# Reading the interface between a minibinder and Soj

The surface this binder covers is a β-strand flanked by largely hydrophobic patches, with charged side chains around the rim. It belongs to the sporulation initiation inhibitor protein Soj of the Mycoplasma mycoides group. The binder has 65 residues and meets it with a helix, strands and loops.

Target sequence: MKEQINVISFGGLKGGVGKTTLNLNIAGALALQGRKILVMDFDPQGSITQTLRQSVQQTKDIQGTEKWLLDDITKEKLQKTILKSFIENIDFVPSTSILERQNRQLVLEPNREKRLITNMIRIGENQNLLTSYDHIIIDTNPTFDTIAENVYMACAFRGGVIQVINDDPYSLTGAIKNLKVWKKRYRRWIC

Starting binder: MERLRTSNPELDQIRDDAVRRGARLIRLGGRRLRILTLLSEQDAVEVIEVTPDGVRARVYPVDDD

In silico complex, binder last:
């Protein structure tokens, strides 16, 4: 019985082998196996959104991942953020120009790092908005900002983080430290 | 090669697929990538290095320095 969502974040690498290419290859392979995939684009650059929107004709009032960071959002409003891609079994929530503004507004809010997981549980699981998806794949940048905190917290509760990085030793040490910090915060939160 | 496993085989499979696809892309382009995983049931970060020579894994426990 599948009552909990499964949330995996892909982050990291720019240039060459881009995270967009690897993310779409993994999502596509899972979809070809018959898995239902939701891709959430939490990267303000929006590269996955640009790729997946090719079949989406609506250009006005597109709402995206920024709505998943709101307090008191409704199921109906979150459902409007979910778009079908041109790939069978892949739906997505786009990145919009509002995402960076929402990130700035969140810095000052209480419980700012928990908004995504709260909405994923409250609406995604408990109101069955997300329970039909086998995997939720979140694309985010490697910068450790409030958006990334929300993504990592959701992954700590419901799945995991996969980061692709270059072989820069300084970046590796920082990435390991950040993942450890968030795992320790998650542990304190559930105790 | 040995990999850190979880009680969630779907996440383990997604990680392994990411490694396999990364290795293919590296063979085409000749560069190095590291894939870091921290799955919800793990208390360790697994770092998988993909190079033209192969794949290596190292585990960094959360509770170590």
């Amino acid at each position: 019985m599948k009552e909990q969502i499964n949330v995996i974040s892909f982050g990291g690498l720019k240039g060459g082998v881009g995270k967009t290419t690897l993310n779409l290859n993994i999502a596509g392979a899972l979809a070809l196996q018959g898995r239902k995939i939701l891709v959430m684009d939490f990267d303000p650059q929006g590269s996955i959104t640009q790729t997946l929107r090719q079949s989406v004709q609506q250009t006005k009032d597109i709402q995206g991942t920024e709505k998943w960071l709101l307090d008191d959002i409704t199921k109906e409003k979150l459902q409007k953020t979910i778009l079908k891609s041109f790939i069978e079994n892949i739906d997505f929530v786009p990145s919009t120009s509002i995402l960076e503004r929402q990130n700035r507004q969140l810095v000052l809010e209480p419980n700012r790092e928990k908004r995504l997981i709260t909405n994923m549980i409250r609406i995604g699981e408990n109101q069955n908005l997300l329970t039909s998806y086998d995997h939720i794949i979140i694309d985010t940048n490697p910068t450790f900002d409030t958006i990334a905190e929300n993504v990592y917290m959701a992954c700590a509760f419901r799945g995991g983080v996969i980061q692709v990085i270059n072989d820069d030793p300084y970046s590796l040490t920082g990435a390991i430290k950040n993942l450890k910090v968030w795992k320790k915060r998650y542990r304190r939160w559930i105790c | 090669m040995e990999r850190l496993r979880t009680s969630n085989p779907e996440l383990d499979q997604i990680r392994d697929d990411a490694v396999r696809r990364g290795a293919r892309l590296i063979r085409l382009g000749g560069r190095r990538l590291r894939i870091l995983t921290l799955l919800s049931e793990q208390d360790a970060v697994e770092v998988i290095e993909v190079t033209p020579d192969g794949v290596r894994a190292r585990v960094y426990p959360v509770d170590d320095d």

All structures and outcomes here are computed predictions, and none is measured. Mutations are always in the binder, and each variant is built on and compared with the running best, initially the starting design.

## The helix and the paired strand

Problem: Arg21, on the binder's helix, lies against target Asn25 and Ile26. Does Arg21Lys do anything to binding at all?

Solution: Yes, it greatly weakens predicted binding. The variant cannot be placed reliably, so its contacts are unknown. Since the charge is preserved, arginine's reach or flat guanidinium group may be what matters.

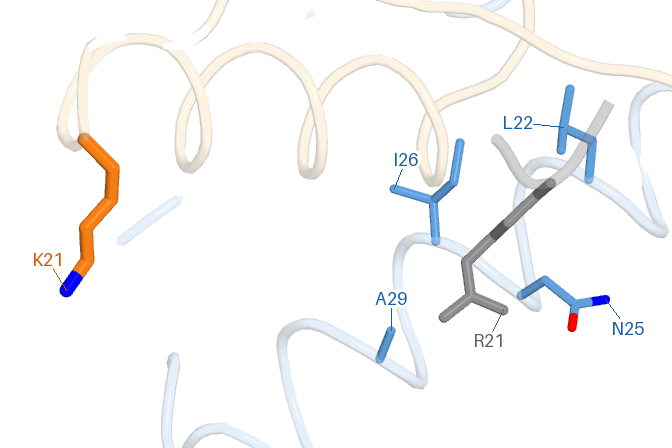
Arg21Lys laid onto the earlier pose, with the old side chain gray, the new one orange, and target Leu22, Asn25, Ile26 and Ala29 blue. These views use one predicted model apiece and draw its polar contacts as dashes; a bond that most other predictions lack is treated as absent in the text.

Problem: Leu36, on the binder's first strand, pairs its backbone with target Gln163 and touches Ile165, Leu172, Ala175, Ile176 and Leu179. Is Leu36Val beneficial, detrimental or neutral?

Solution: Detrimental, the prediction says, and no dependable pose emerges. Valine is shorter and probably gives up hydrophobic packing that nothing in this variant replaces.

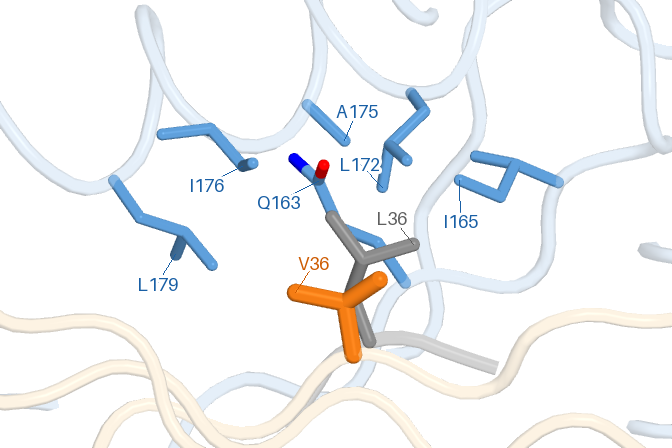
Leu36Val beside target Gln163, Ile165, Leu172, Ile176 and Leu179.

Problem: On the same strand, binder Leu38 pairs with target Val161 and rests against Leu179 and Lys183. How would you describe the impact of Leu38Asn?

Solution: Negative, by prediction. The binder's placement becomes uncertain, but a polar amide plausibly suits neither the target's leucine nor the hydrocarbon stem of its lysine.

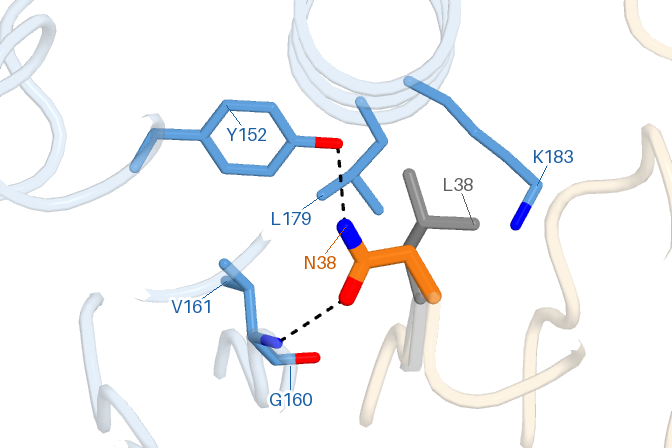
Leu38Asn beside target Val161, Leu179 and Lys183.

## The rim and its neighbors

Problem: In a binder loop, Ser40 hydrogen-bonds to target Gly159 and Lys183, and Asp43 forms a salt bridge with target Arg187. Val45, on the binder's second strand, touches target Ile176 and Leu179. Does Ser40Asn + Asp43Ala + Val45Ile help or hurt?

Solution: It hurts predicted binding badly, leaving no trustworthy pose. Alanine cannot keep the salt bridge, and asparagine may crowd the loop, but the blame cannot be divided.

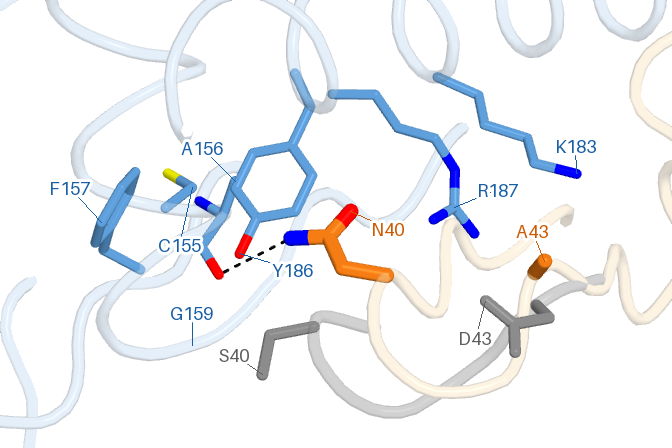
Ser40Asn and Asp43Ala near target Gly159, Lys183 and Arg187.

Problem: Glu10, on the binder's helix, forms a salt bridge with target Arg35 and touches His135. Does Glu10Leu change anything?

Solution: Yes, binding is predicted to weaken. There is no reliable structure to inspect, though losing the charge pair is a reasonable explanation.

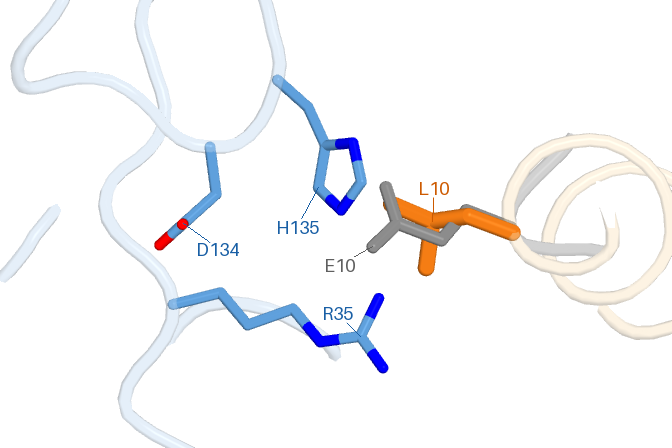
Glu10Leu near target Arg35, Asp134 and His135.

Problem: Binder Glu10 faces target Arg35, binder Leu38 meets target Leu179 and Lys183, and Tyr60, on the binder's third strand, touches target Ile176. Which label fits Glu10His + Leu38Phe + Tyr60Leu: beneficial, detrimental or neutral?

Solution: Detrimental, as computed, with the pose unresolved. A missing salt bridge or altered packing could contribute, and no single mutation is isolated.

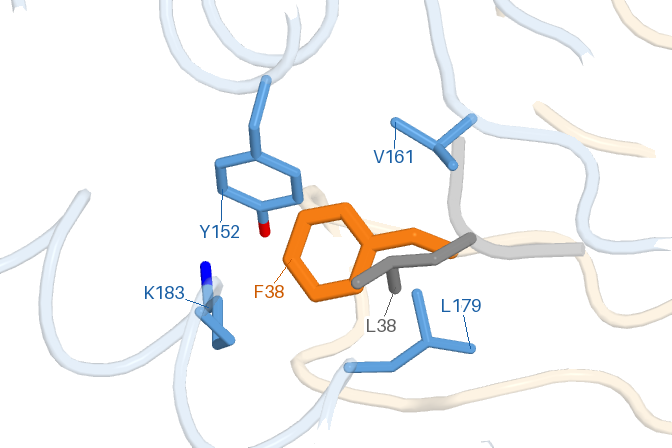
Leu38Phe among target Tyr152, Val161, Leu179 and Lys183.

## Along the helix and the first strand

Problem: Leu25, on the binder's helix, touches target Val17. What impact do you expect from Leu25Phe?

Solution: A strongly negative one is predicted. The ring may be too bulky here, although without a credible pose that remains a guess.

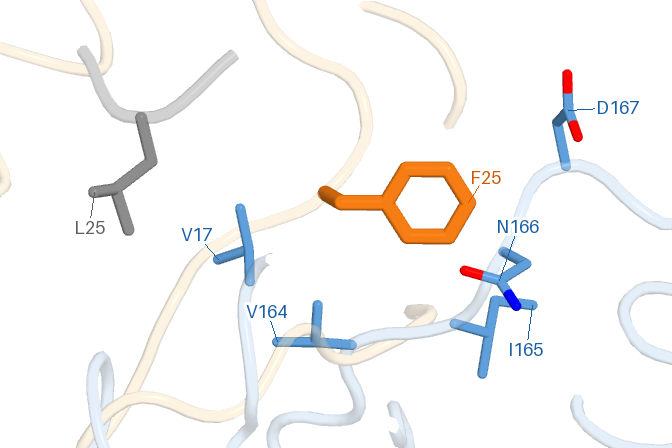
Leu25Phe laid onto the earlier pose, near target Val17, Val164 and Asn166.

Problem: Arg34, on the binder's first strand, pairs with target Ile165, lies against Ile165, Asp167 and Leu172, and hydrogen-bonds to the Asp167 backbone. Does Arg34Tyr help or hurt?

Solution: It helps predicted binding and joins the running best. Tyrosine keeps the backbone pairing and the contact with target Leu172 while releasing Asp167. An aromatic ring may suit that hydrophobic neighbor better than a charged group does.

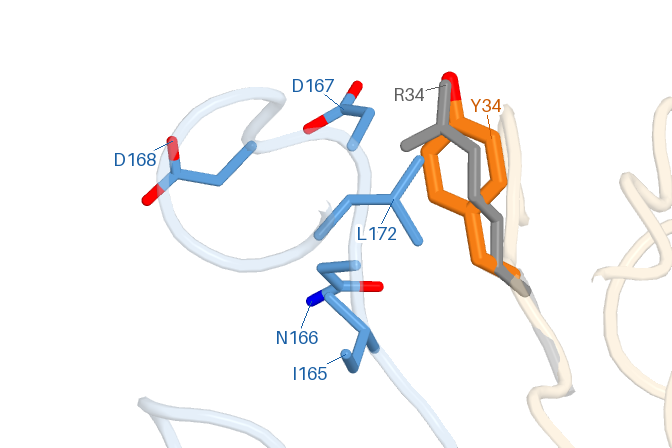
Arg34Tyr beside target Ile165, Asp167 and Leu172.

Problem: Binder Arg21 now rests on target Leu22 and Ile26. Does Arg21Phe make any difference?

Solution: Yes, modelled binding is much weaker. The binder adopts a different pose, with Phe21 against target Ile176, Leu179 and Lys180. Hydrophobicity alone seems a poor substitute for arginine's long stem and polar tip.

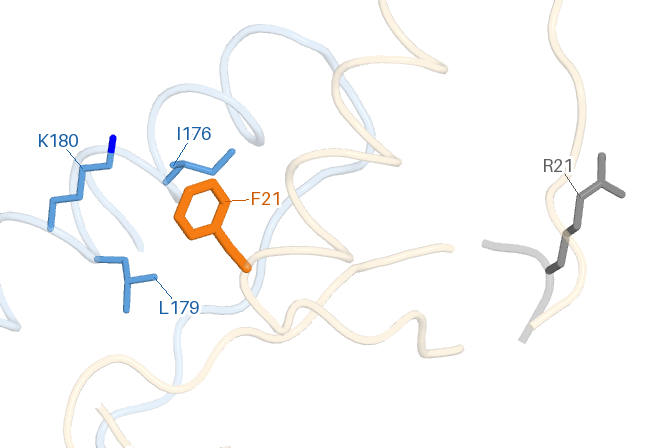
Arg21Phe with the old binder laid onto the variant's pose, near target Ile176, Leu179 and Lys180.

Problem: Leu39 ends the binder's first strand and only grazes target Gly159, Gly160 and Lys183. Would you call Leu39Phe beneficial, detrimental or neutral?

Solution: Beneficial, by prediction, so it is carried forward with Arg34Tyr. The ring settles against target Gly160. Glycine has no side chain, which probably leaves room that phenylalanine fills better.

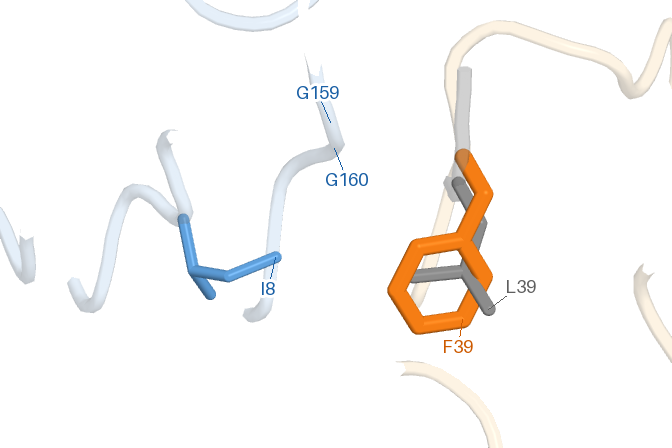
Leu39Phe near target Ile8, Gly159 and Gly160.

## The first strand and its flanking loops

Problem: Arg32, in the binder loop before this strand, holds target Asp167 through packing, a backbone hydrogen bond and a salt bridge. How would you judge the impact of Arg32Gln?

Solution: Negative, in the prediction. Glutamine lets go of target Asp167 and merely brushes Asn166. Elsewhere, binder Phe39 gains contact with target Ile162, while binder Ser40 loses packing against target Gly159. The missing positive charge is the likeliest cause.

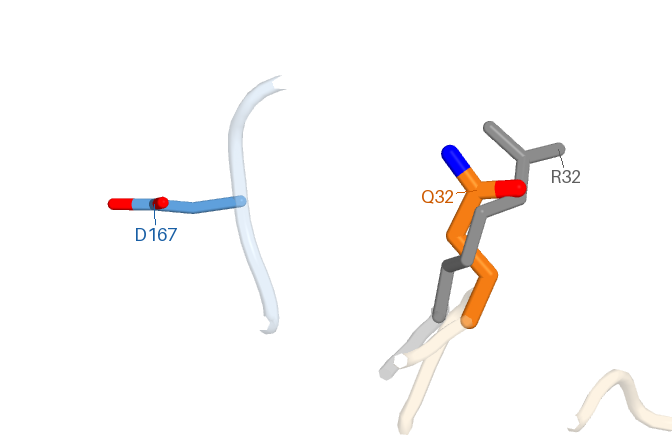
Arg32Gln beside target Asp167.

Problem: In the loop after the strand, binder Asp43 forms its salt bridge with target Arg187. Does Asp43Glu help or hurt?

Solution: It is predicted to hurt severely, and the binder finds no convincing placement. The charge is unchanged, which suggests that the carboxylate's exact position matters.

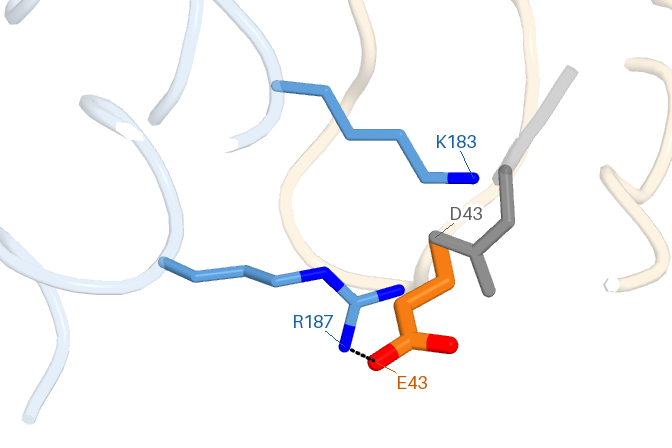
Asp43Glu near target Lys183 and Arg187.

Problem: Binder Arg21 currently touches target Leu22 and Asn25, and Thr37, on the binder's first strand, touches target Ile162. Binder Ser40 sits against target Ala156 and Gly159, hydrogen-bonding to Gly159 and Lys183. Does Arg21Phe + Thr37Val + Ser40Pro affect binding?

Solution: Yes, computed binding weakens sharply. Phe21 meets target Asn25, Ile26 and Ala29, while Val37 scarcely reaches target Val161 and Ile162. Pro40 keeps its packing and the bond to target Lys183 but, lacking both an amide hydrogen and a hydroxyl, loses the bonds to Gly159. Binder Arg32 also loses its backbone bond to target Asp167. Proline is a plausible culprit, but so is Arg21Phe, which fares poorly alone.

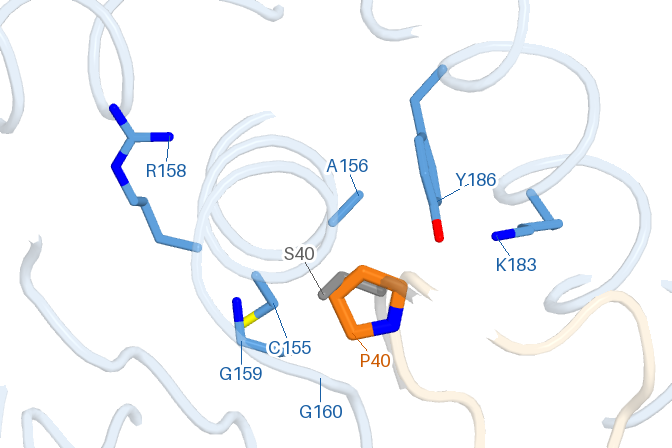
Ser40Pro near target Ala156, Gly159 and Lys183.

Problem: Binder Leu36 covers the target patch around Leu172 and Ile176, binder Thr37 touches target Ile162, and the backbone of binder loop residue Gln42 bonds to target Lys183. Is Leu36Val + Thr37Val + Gln42Trp beneficial, detrimental or neutral?

Solution: Beneficial, as modelled, and all three enter the running best. Val36 keeps its backbone pairing but loses the hydrophobic contacts. Val37 and Trp42 retain their predecessors' contacts, and Leu11 on the binder's helix gains target Asn6. These contacts do not explain the improvement. Since Leu36Val alone is unfavorable in the starting design, its companions or the earlier mutations may compensate.

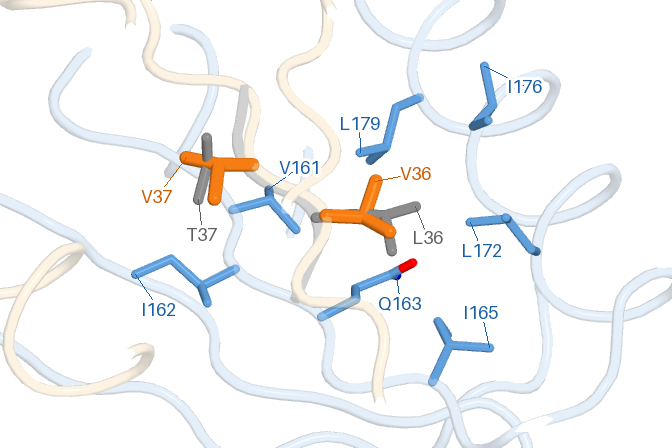
Leu36Val and Thr37Val near target Ile162, Gln163, Leu172 and Ile176.

Problem: Binder Ser40 now nestles against target Ala156 and Arg158, still bonded to Gly159 and Lys183. How would you describe the impact of Ser40Arg?

Solution: Very negative, according to the prediction. Arginine touches target Gly159 but makes none of those hydrogen bonds. Binder Leu11 loses target Asn6, and binder Arg32 loses its salt bridge to target Asp167. A large side chain probably cannot fit where serine does and shifts the binder.

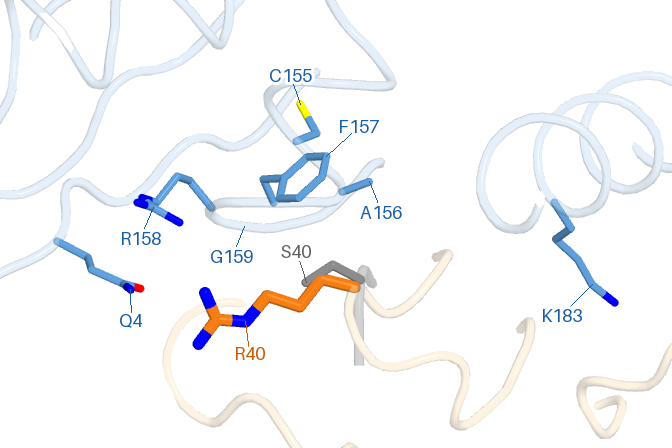
Ser40Arg near target Ala156, Arg158, Gly159 and Lys183.

Problem: Leu33 opens the binder's first strand and lies against target Val164. Does Leu33His help or hurt?

Solution: It hurts predicted binding greatly. Histidine still touches target Val164 and adds a hydrogen bond to Asn166, but binder Arg31 loses its salt bridge with target Asp167. The new bond apparently cannot repay that loss and the cost of putting a polar ring against valine.

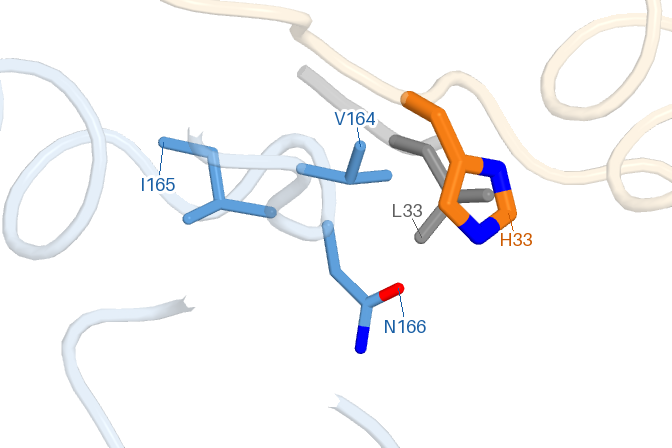
Leu33His beside target Val164, Ile165 and Asn166.

## The whole interface

The overall best design carries Arg34Tyr + Leu36Val + Thr37Val + Leu39Phe + Gln42Trp. It is predicted to bind far better than the start, with a confidently modelled interface.

Final binder: MERLRTSNPELDQIRDDAVRRGARLIRLGGRRLYIVVLFSEWDAVEVIEVTPDGVRARVYPVDDD

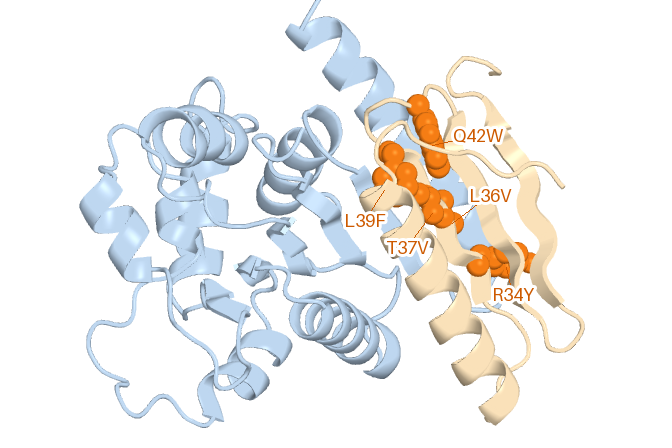
The final complex, with the target pale blue, the binder pale orange, and side chains that differ from the start as orange spheres.

The predictions favor a binder strand paired with the target's Val161, Gln163 and Ile165, through the backbone of binder positions 38, 36 and 34. They prefer hydrophobic side chains along it: leucine at 33 and 38, and aromatic rings at 34 and 39. Valines at 36 and 37 and tryptophan at 42 are supported only as a group.

Around that strand, they favor matched charges: binder Glu10 with target Arg35, binder Arg32 with target Asp167, and binder Asp43 with target Arg187. The binder also does best with a small, hydrogen-bonding serine at 40, and with Arg21 and Leu25 on its helix.

They disfavor polar replacements for the binder's leucines at 33 and 38, extra bulk at 25 or 40, and broken salt bridges. Even lysine for Arg21 or glutamate for Asp43 carries a large predicted cost, so this surface appears to select for shape as well as charge.